Interviewer: What is the target, and where does the binder sit?

Designer: It is peptidase M52, a hydrogen uptake protein from Spirochaetales, or possibly one domain of it. The binder, a nanobody, sits on helices and a loop where methionines and a phenylalanine lie among mostly positive side chains. None of these binders has been made or assayed; structures and outcomes alike are predictions.

Interviewer: The target sequence is: MADDVIGANGAVYINMDEGLKRMMNNPKFFAKMLGKFKTDNATLLADAIAAVQAGDQEKAKMAIHTLKGIAANLSLTELYKQTLEAEAQIKAGSLSPETQDSIEKCFAETIILVTKVIEQYAG

The starting nanobody, numbered sequentially rather than by an antibody scheme, is: QLQLVESGGGLVQAGGSMRLSCAASGSESTITAGWHRQAPGKQRELVAAIMYDSIFYDDSVKGRFTISRDNTKNTVYLQMNSLKVEDTAVYYCARSTSSPKGRMYWGQGTQVTVSS

Modelled complex:
Amino acid sequence: MADDVIGANGAVYINMDEGLKRMMNNPKFFAKMLGKFKTDNATLLADAIAAVQAGDQEKAKMAIHTLKGIAANLSLTELYKQTLEAEAQIKAGSLSPETQDSIEKCFAETIILVTKVIEQYAG
Amino acid sequence: QLQLVESGGGLVQAGGSMRLSCAASGSESTITAGWHRQAPGKQRELVAAIMYDSIFYDDSVKGRFTISRDNTKNTVYLQMNSLKVEDTAVYYCARSTSSPKGRMYWGQGTQVTVSS
């Protein structure tokens, strides 16, 4: 049984028990999948935001939806919550500065916390 | 509900090959499929897993075992090459669901015996 990873404002950033269970209760497998997230998706939020700014609504929707799905699959709970809100706004045709600022900070903190989990399970 | 049925186990000489199959039936969506094994007197351990296009192998089988799937048959395979006596175990397939609570389903297991 693993403790949740807590981040800003006391929010659950990673649900460790849920994440481990999805990875067959194997910490090395979970660490591998978290590492792939960092490697393959580092720019995905920035891509979504750039697409919003360029007026490319279809690209923005695709990018944020993909990030939301990854967050759900890896039990990145706070990032999932914020991508859900951002996706709803993008579908409605906009992304407020408040939501953009919040999700950018959330994504950066998620990467930091994911890195710590990877180091914990790799060593 | 989800039911998992393993097949393909049996007796094989060391150095040989064997392919296990695990067919899933039912309506529940799964996110990860895997093969575990349990040798006599040991804990059940993950051997290989697949989640979308990402694959994990335990170090003891890397390079010898290959997990794959056929989504049209809802079936997951474990190809085992260069088998060793220490691979002798009951092999279980497992699926974990995408639901928030995360549920795992298990097959009944199939015996793999590797003789020297």

In the binder's CDR2 loop, F56 rests against target N26, K28 and F29. What does F56Q do to the strength of the complex?

Designer: Nothing notable is predicted, so the starting design remains the current lead. Glutamine keeps only target F29, but small new contacts elsewhere may offset the missing ring.

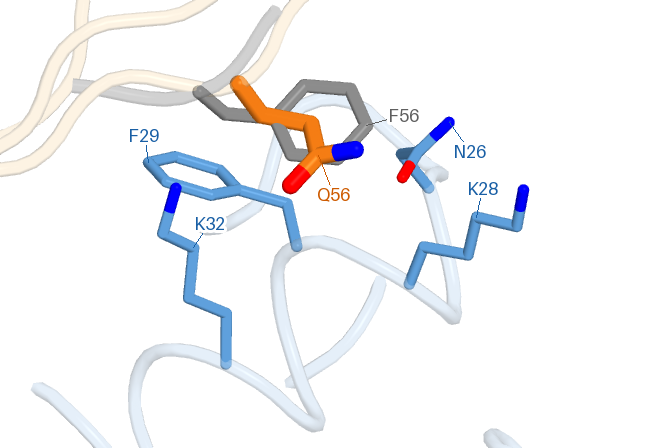
F56Q is shown with target N26, K28, F29 and K32, with the old side chain gray, the new one orange and target residues blue. Here and below, any dashes link polar atoms that lie close in one sampled model; only those that persist from model to model count as bonds in the text.

Interviewer: In CDR3, the backbone of S98 hydrogen-bonds to target R22. Is S98Q a swap I'd regret ordering?

Designer: Not really; predicted binding is unchanged, and so is the lead. Glutamine keeps that bond and adds one to target N73, perhaps worth little more than the bonds to water it replaces.

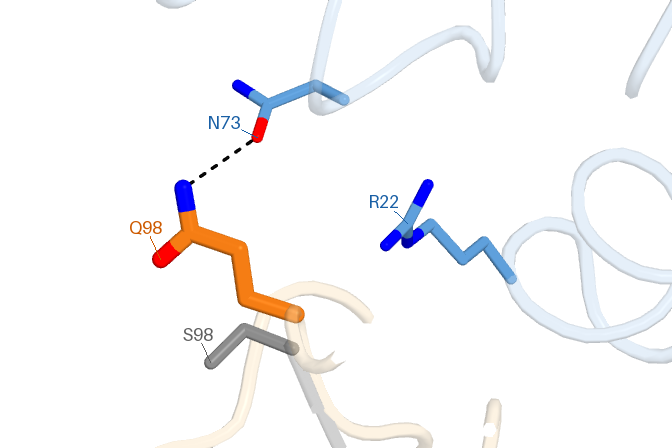
S98Q is shown with target R22 and N73.

Interviewer: In CDR1, T32 hydrogen-bonds to the target's R22 backbone and touches its M24 and F29. In CDR3, R103 grazes target K21. With T32I and R103Q, does the binder become less sticky?

Designer: No, it is modelled as equally sticky, and neither swap is kept. Isoleucine lies against target R22, F29 and N73, while glutamine finds no lasting partner. Nonpolar contact may compensate for the lost hydroxyl bond.

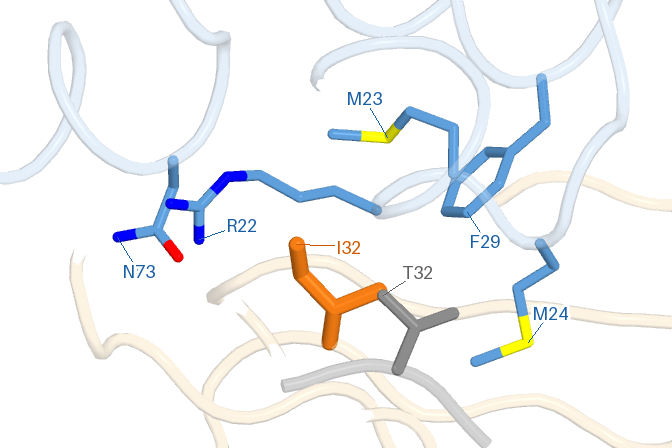
T32I is shown with target R22, M23, M24, F29 and N73.

Interviewer: CDR1's G34 just reaches target M24, and CDR2's M51 contacts target M23 and N73. Is the design with G34N and M51V a better binder than the current lead?

Designer: No, it is predicted to be far poorer and is dropped. No reliable bound arrangement emerges, so there are no contacts to interpret. Asparagine might crowd target M24, or valine might leave a gap, but this pair cannot separate those possibilities.

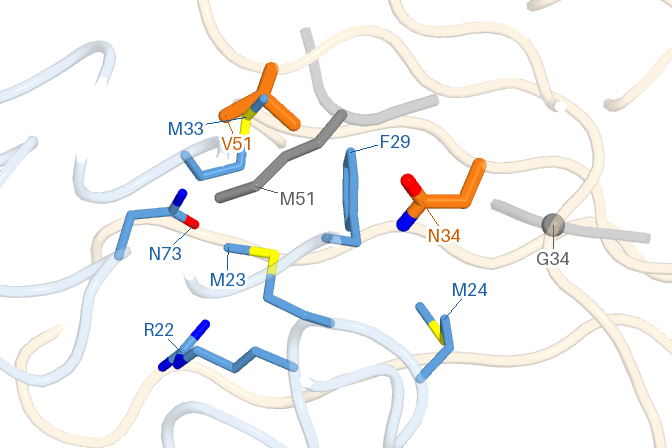
M51V and G34N are shown with target R22, M23, M24, F29, M33 and N73.

Interviewer: CDR2's A49 sits against target F29, and binder S98 has its backbone bond to target R22. What do A49F and S98E do to the strength of the complex?

Designer: They weaken it greatly in the prediction and are discarded. Again the binder has no dependable placement. Phenylalanine may be too large for the space beside target F29, though glutamate could share the blame.

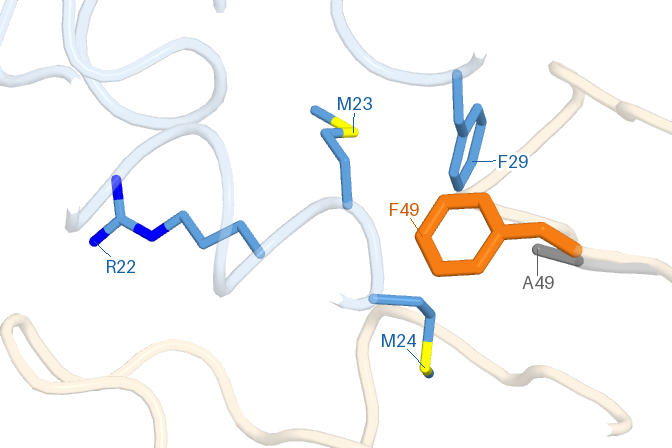
A49F is shown laid onto the earlier design's pose, with target R22, M23, M24 and F29.

Interviewer: Back to binder T32, beside target R22, M24 and F29. Would I regret ordering T32I alone?

Designer: Not really; computed binding holds level, and the lead stays. Isoleucine loses the hydrogen bond but contacts target R22, M23 and F29, while a backbone bond to that arginine shifts from binder S98 to T97. The threonine hydroxyl appears replaceable.

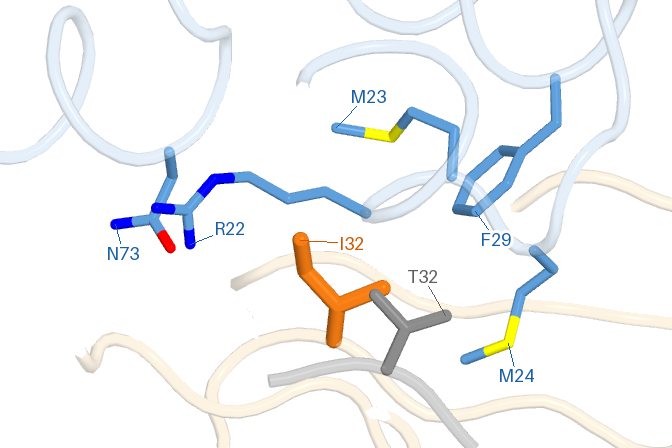
T32I is shown with target R22, M23, M24, F29 and N73.

Interviewer: CDR2's S54 touches target M33 and K36, and CDR3's G102 makes a backbone hydrogen bond to target K21. Do S54N and G102K make the binder less sticky?

Designer: Yes, it is predicted to be less sticky, so both are left behind. Asparagine keeps only target M33. Lysine forms a salt bridge with target E18 but also approaches the target's positive R22, which loses its bonds to binder S96 and S98. Repulsion may outweigh the bridge, although neither swap is isolated.

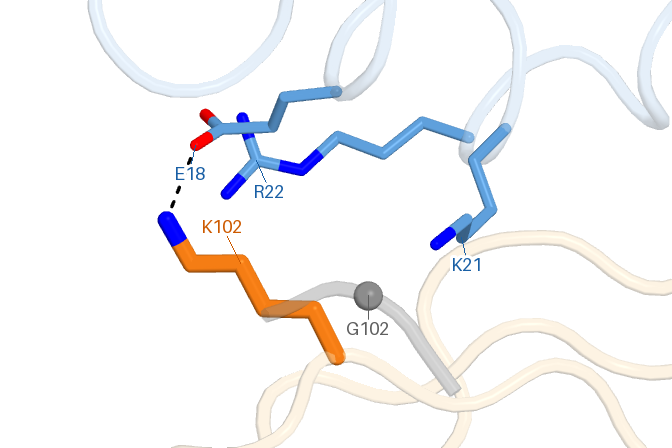
G102K is shown with target E18, K21 and R22.

Interviewer: In CDR3, S96 hydrogen-bonds to the backbone of target R22, a residue that binder T97 only brushes. Does a design with S96T and T97N bind better than the current lead?

Designer: No, they are computed to be on par, and the lead stands. Threonine exchanges the bond for contact with target M24, and asparagine has no stable contact. A new backbone bond from binder K101 to target K21 may help balance the exchange.

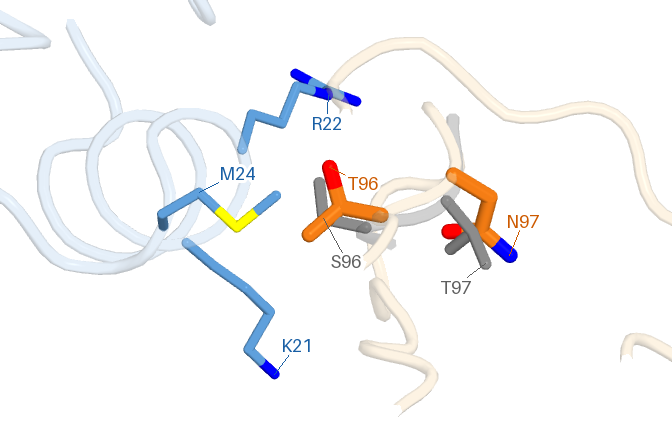
S96T and T97N are shown with target K21, R22 and M24.

Interviewer: Binder G102 meets target K21 through that backbone bond. What does G102P do to the strength of the complex?

Designer: It is predicted to strengthen it, and this design becomes the current lead. Proline gives up the bond but nestles against target E18, K21 and R22. Binder M104 also reaches target K21, and framework H36 bonds to the backbone of target M24. The uncharged ring probably suits the carbon-rich stems of those charged side chains, and it may stiffen CDR3.

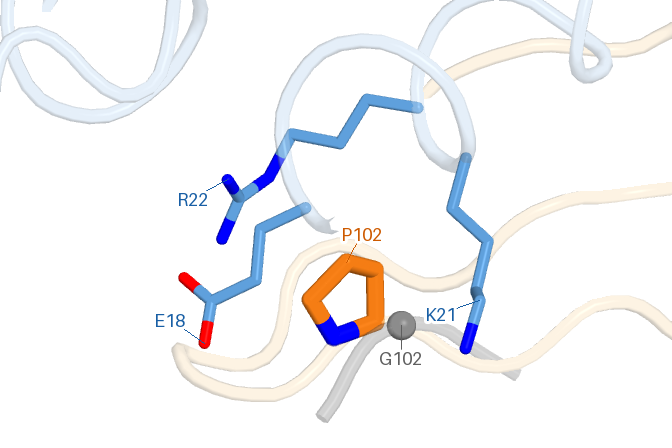
G102P is shown with target E18, K21 and R22.

Interviewer: CDR3's M104 now touches target K21 and M24. Is M104L an order I'd regret?

Designer: Not really; expected binding is about the same, and methionine stays. Leucine loses target K21 but still covers target M24, which may be this position's main job.

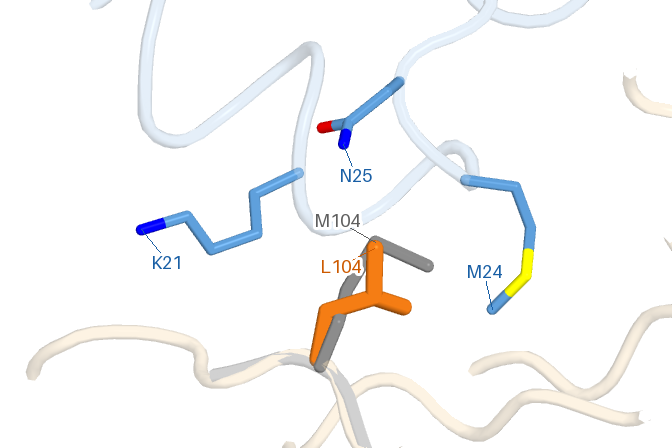
M104L is shown with target K21, M24 and N25.

Interviewer: Binder S96 leans on target R22 and bonds to its backbone. With S96E, does the binder lose stickiness?

Designer: Yes, it is modelled as less sticky, and the swap is rejected. Glutamate still touches target R22, but its hydrogen bond goes, as do those from binder T32 and H36. A nearby arginine does not guarantee a salt bridge: the longer, charged side chain probably fits poorly beside the target's backbone.

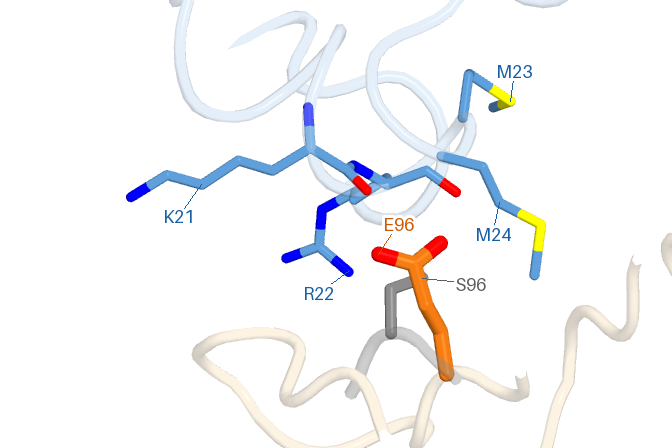
S96E is shown with target K21, R22, M23 and M24.

Interviewer: Binder M51 reaches target M23 and N73. Does M51V alone give a better binder than the current lead?

Designer: No, the prediction is a poorer one, so methionine remains. Valine contacts target F29 and M33 instead, suggesting that a short, branched side chain cannot fill the same space. The loss is smaller than with G34N alongside, hinting that asparagine added harm, though the lead has changed since.

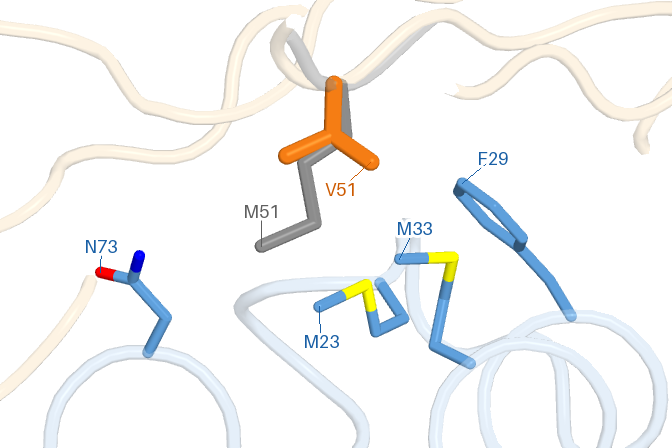
M51V is shown with target M23, F29, M33 and N73.

Interviewer: Binder S96 bonds to target R22, while CDR3's K101 hardly meets target E18. How do S96A and K101P affect the strength of the complex?

Designer: They strengthen it in the prediction, and both join G102P in the current lead. Alanine rests on target R22 without the hydrogen bond, and proline still only skims target E18. A backbone bond to that arginine moves from binder S99 to S98. These contacts don't explain the gain; a stiffer loop might, but neither swap can take sole credit.

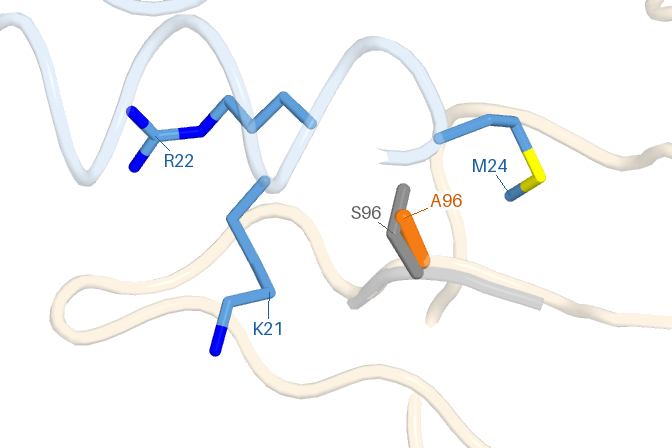
S96A is shown with target K21, R22 and M24.

Interviewer: In CDR3, T97 grazes target R22, and P100 lightly touches target E18 and R22. Would I regret ordering T97Q with P100Y?

Designer: Probably; predicted binding gets worse, and the pair is dropped. Glutamine stays marginal, tyrosine settles against target E18, and binder S99 regains its backbone bond. Added contacts don't account for a loss, but removing proline may loosen the loop.

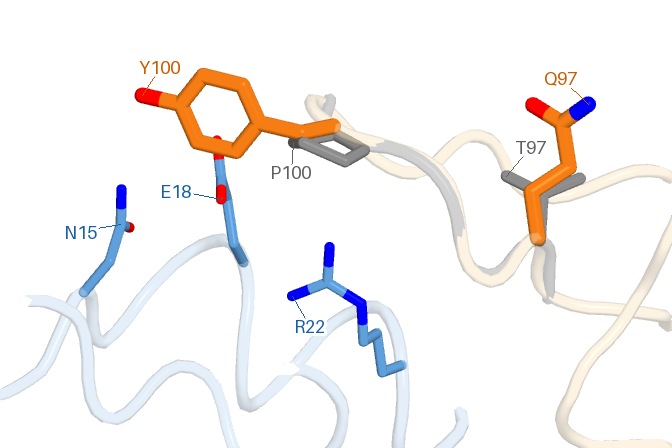
P100Y and T97Q are shown with target N15, E18 and R22.

Interviewer: Binder S54 lies against target M33 and K36, and binder S98 bonds to target R22. With S54D and S98A, is the binder less sticky?

Designer: No, it is expected to be equally sticky, so the lead holds. Aspartate keeps both contacts and adds a salt bridge to target K36, while alanine preserves the backbone bond. The swaps could each be neutral, or they could cancel.

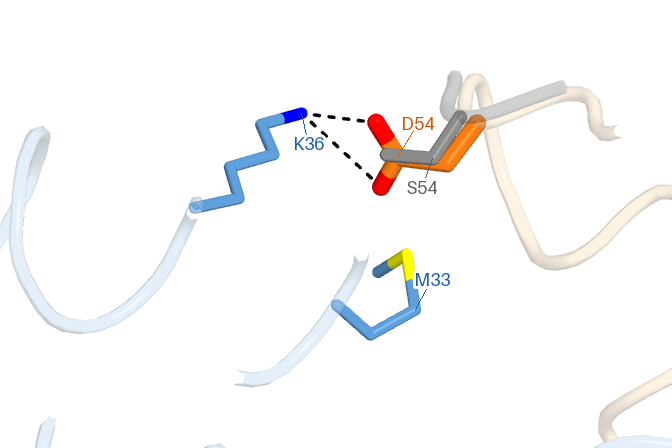
S54D is shown with target M33 and K36.

Interviewer: Take S54D alone, at that same spot beside target M33 and K36. Is this design a better binder than the current lead?

Designer: No, they are predicted to be on par, and serine stays. The salt bridge to target K36 forms again, but its attraction may only repay the cost of pulling water away from both charges.

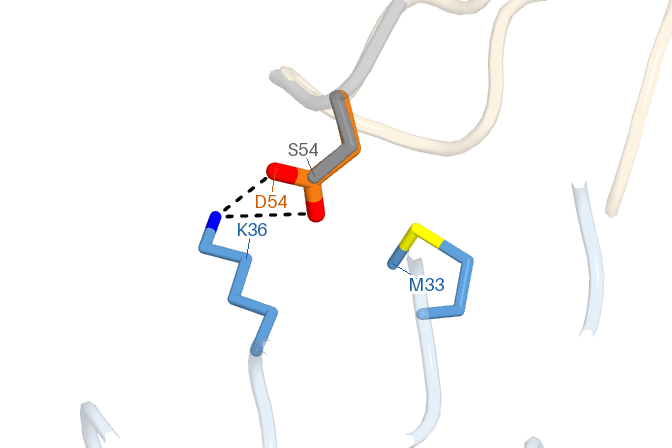
S54D is shown with target M33 and K36.

Interviewer: And binder S98, with its backbone bond to target R22: what does S98A alone do to the complex's strength?

Designer: Nothing notable in the prediction, and it isn't adopted. The bond survives, as it does with glutamine, presumably because it needs only the main chain.

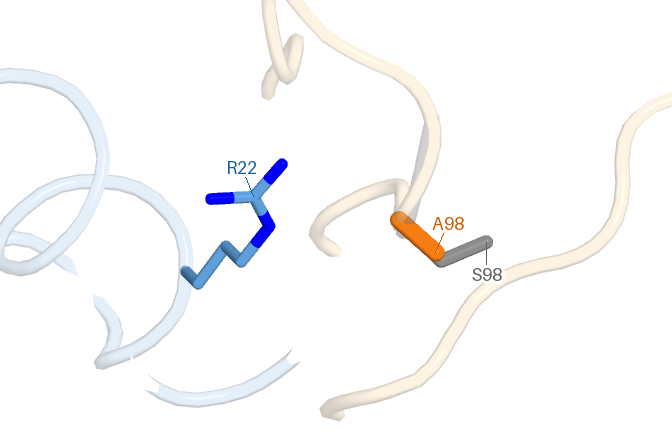
S98A is shown with target R22.

Interviewer: Binder R103 makes only glancing contact with target K21. Is R103I something I'd regret ordering?

Designer: Not really; computed binding is unchanged, and arginine stays. Isoleucine makes no persistent target contact, like glutamine earlier, so this side chain probably contributes little to the interface.

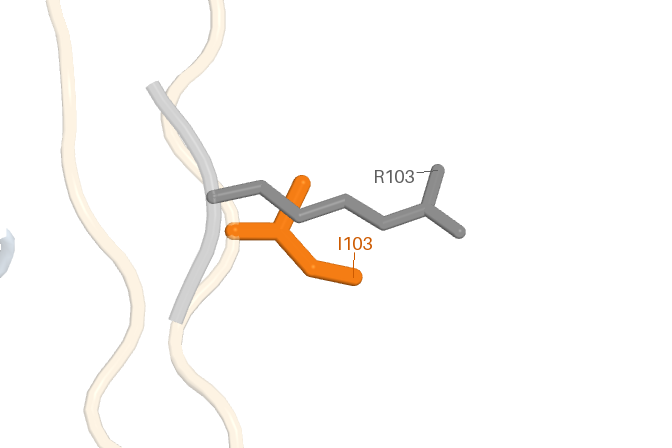
R103I is shown with no target residue close enough to be drawn.

Interviewer: Which design comes out best overall?

Designer: The one carrying S96A, K101P and G102P. It is predicted to bind better than the start, with a confidently modelled interface. Its sequence is: QLQLVESGGGLVQAGGSMRLSCAASGSESTITAGWHRQAPGKQRELVAAIMYDSIFYDDSVKGRFTISRDNTKNTVYLQMNSLKVEDTAVYYCARATSSPPPRMYWGQGTQVTVSS

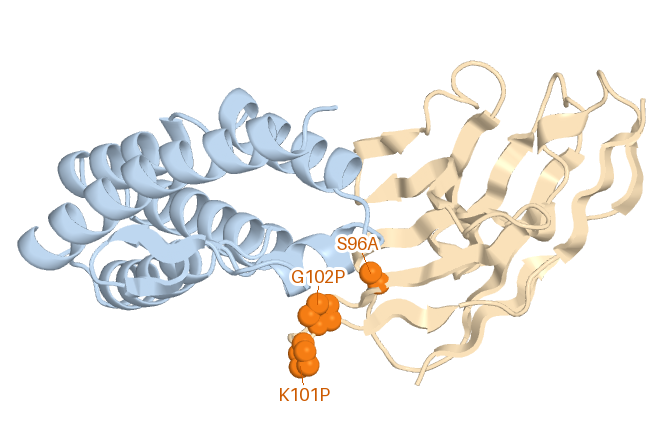
The whole final complex is shown with the target pale blue, the binder pale orange and the side chains changed by S96A, K101P and G102P as orange spheres.

Interviewer: So what does this target want from a binder?

Designer: The predictions favor a close, largely nonpolar fit around target M24 and F29, supplied by binder T32, H36, L46, A49, F56, A94 and M104. There is some latitude: isoleucine at 32, glutamine at 56 and leucine at 104 are each tolerated. At binder position 51, methionine's reach toward target M23 and N73 is preferred over valine.

Against target E18, K21 and R22, they favor compact, uncharged CDR3 side chains. Proline at binder 102 is the clearest lesson, because it helps on its own. Alanine at 96 and proline at 101 help as a pair. Binder 98 and 55 bond through their backbones to target R22 and K32 respectively, while an extra side-chain hydrogen bond at binder 98 or salt bridge at binder 54 brings no predicted gain.

The predictions argue against glutamate at binder 96. They also disfavor G34N, A49F, G102K and P100Y, with less certainty, since each appears only alongside another swap. Overall, they favor keeping binder 34 and 49 small and fitting the shape of this surface over pairing up its charges.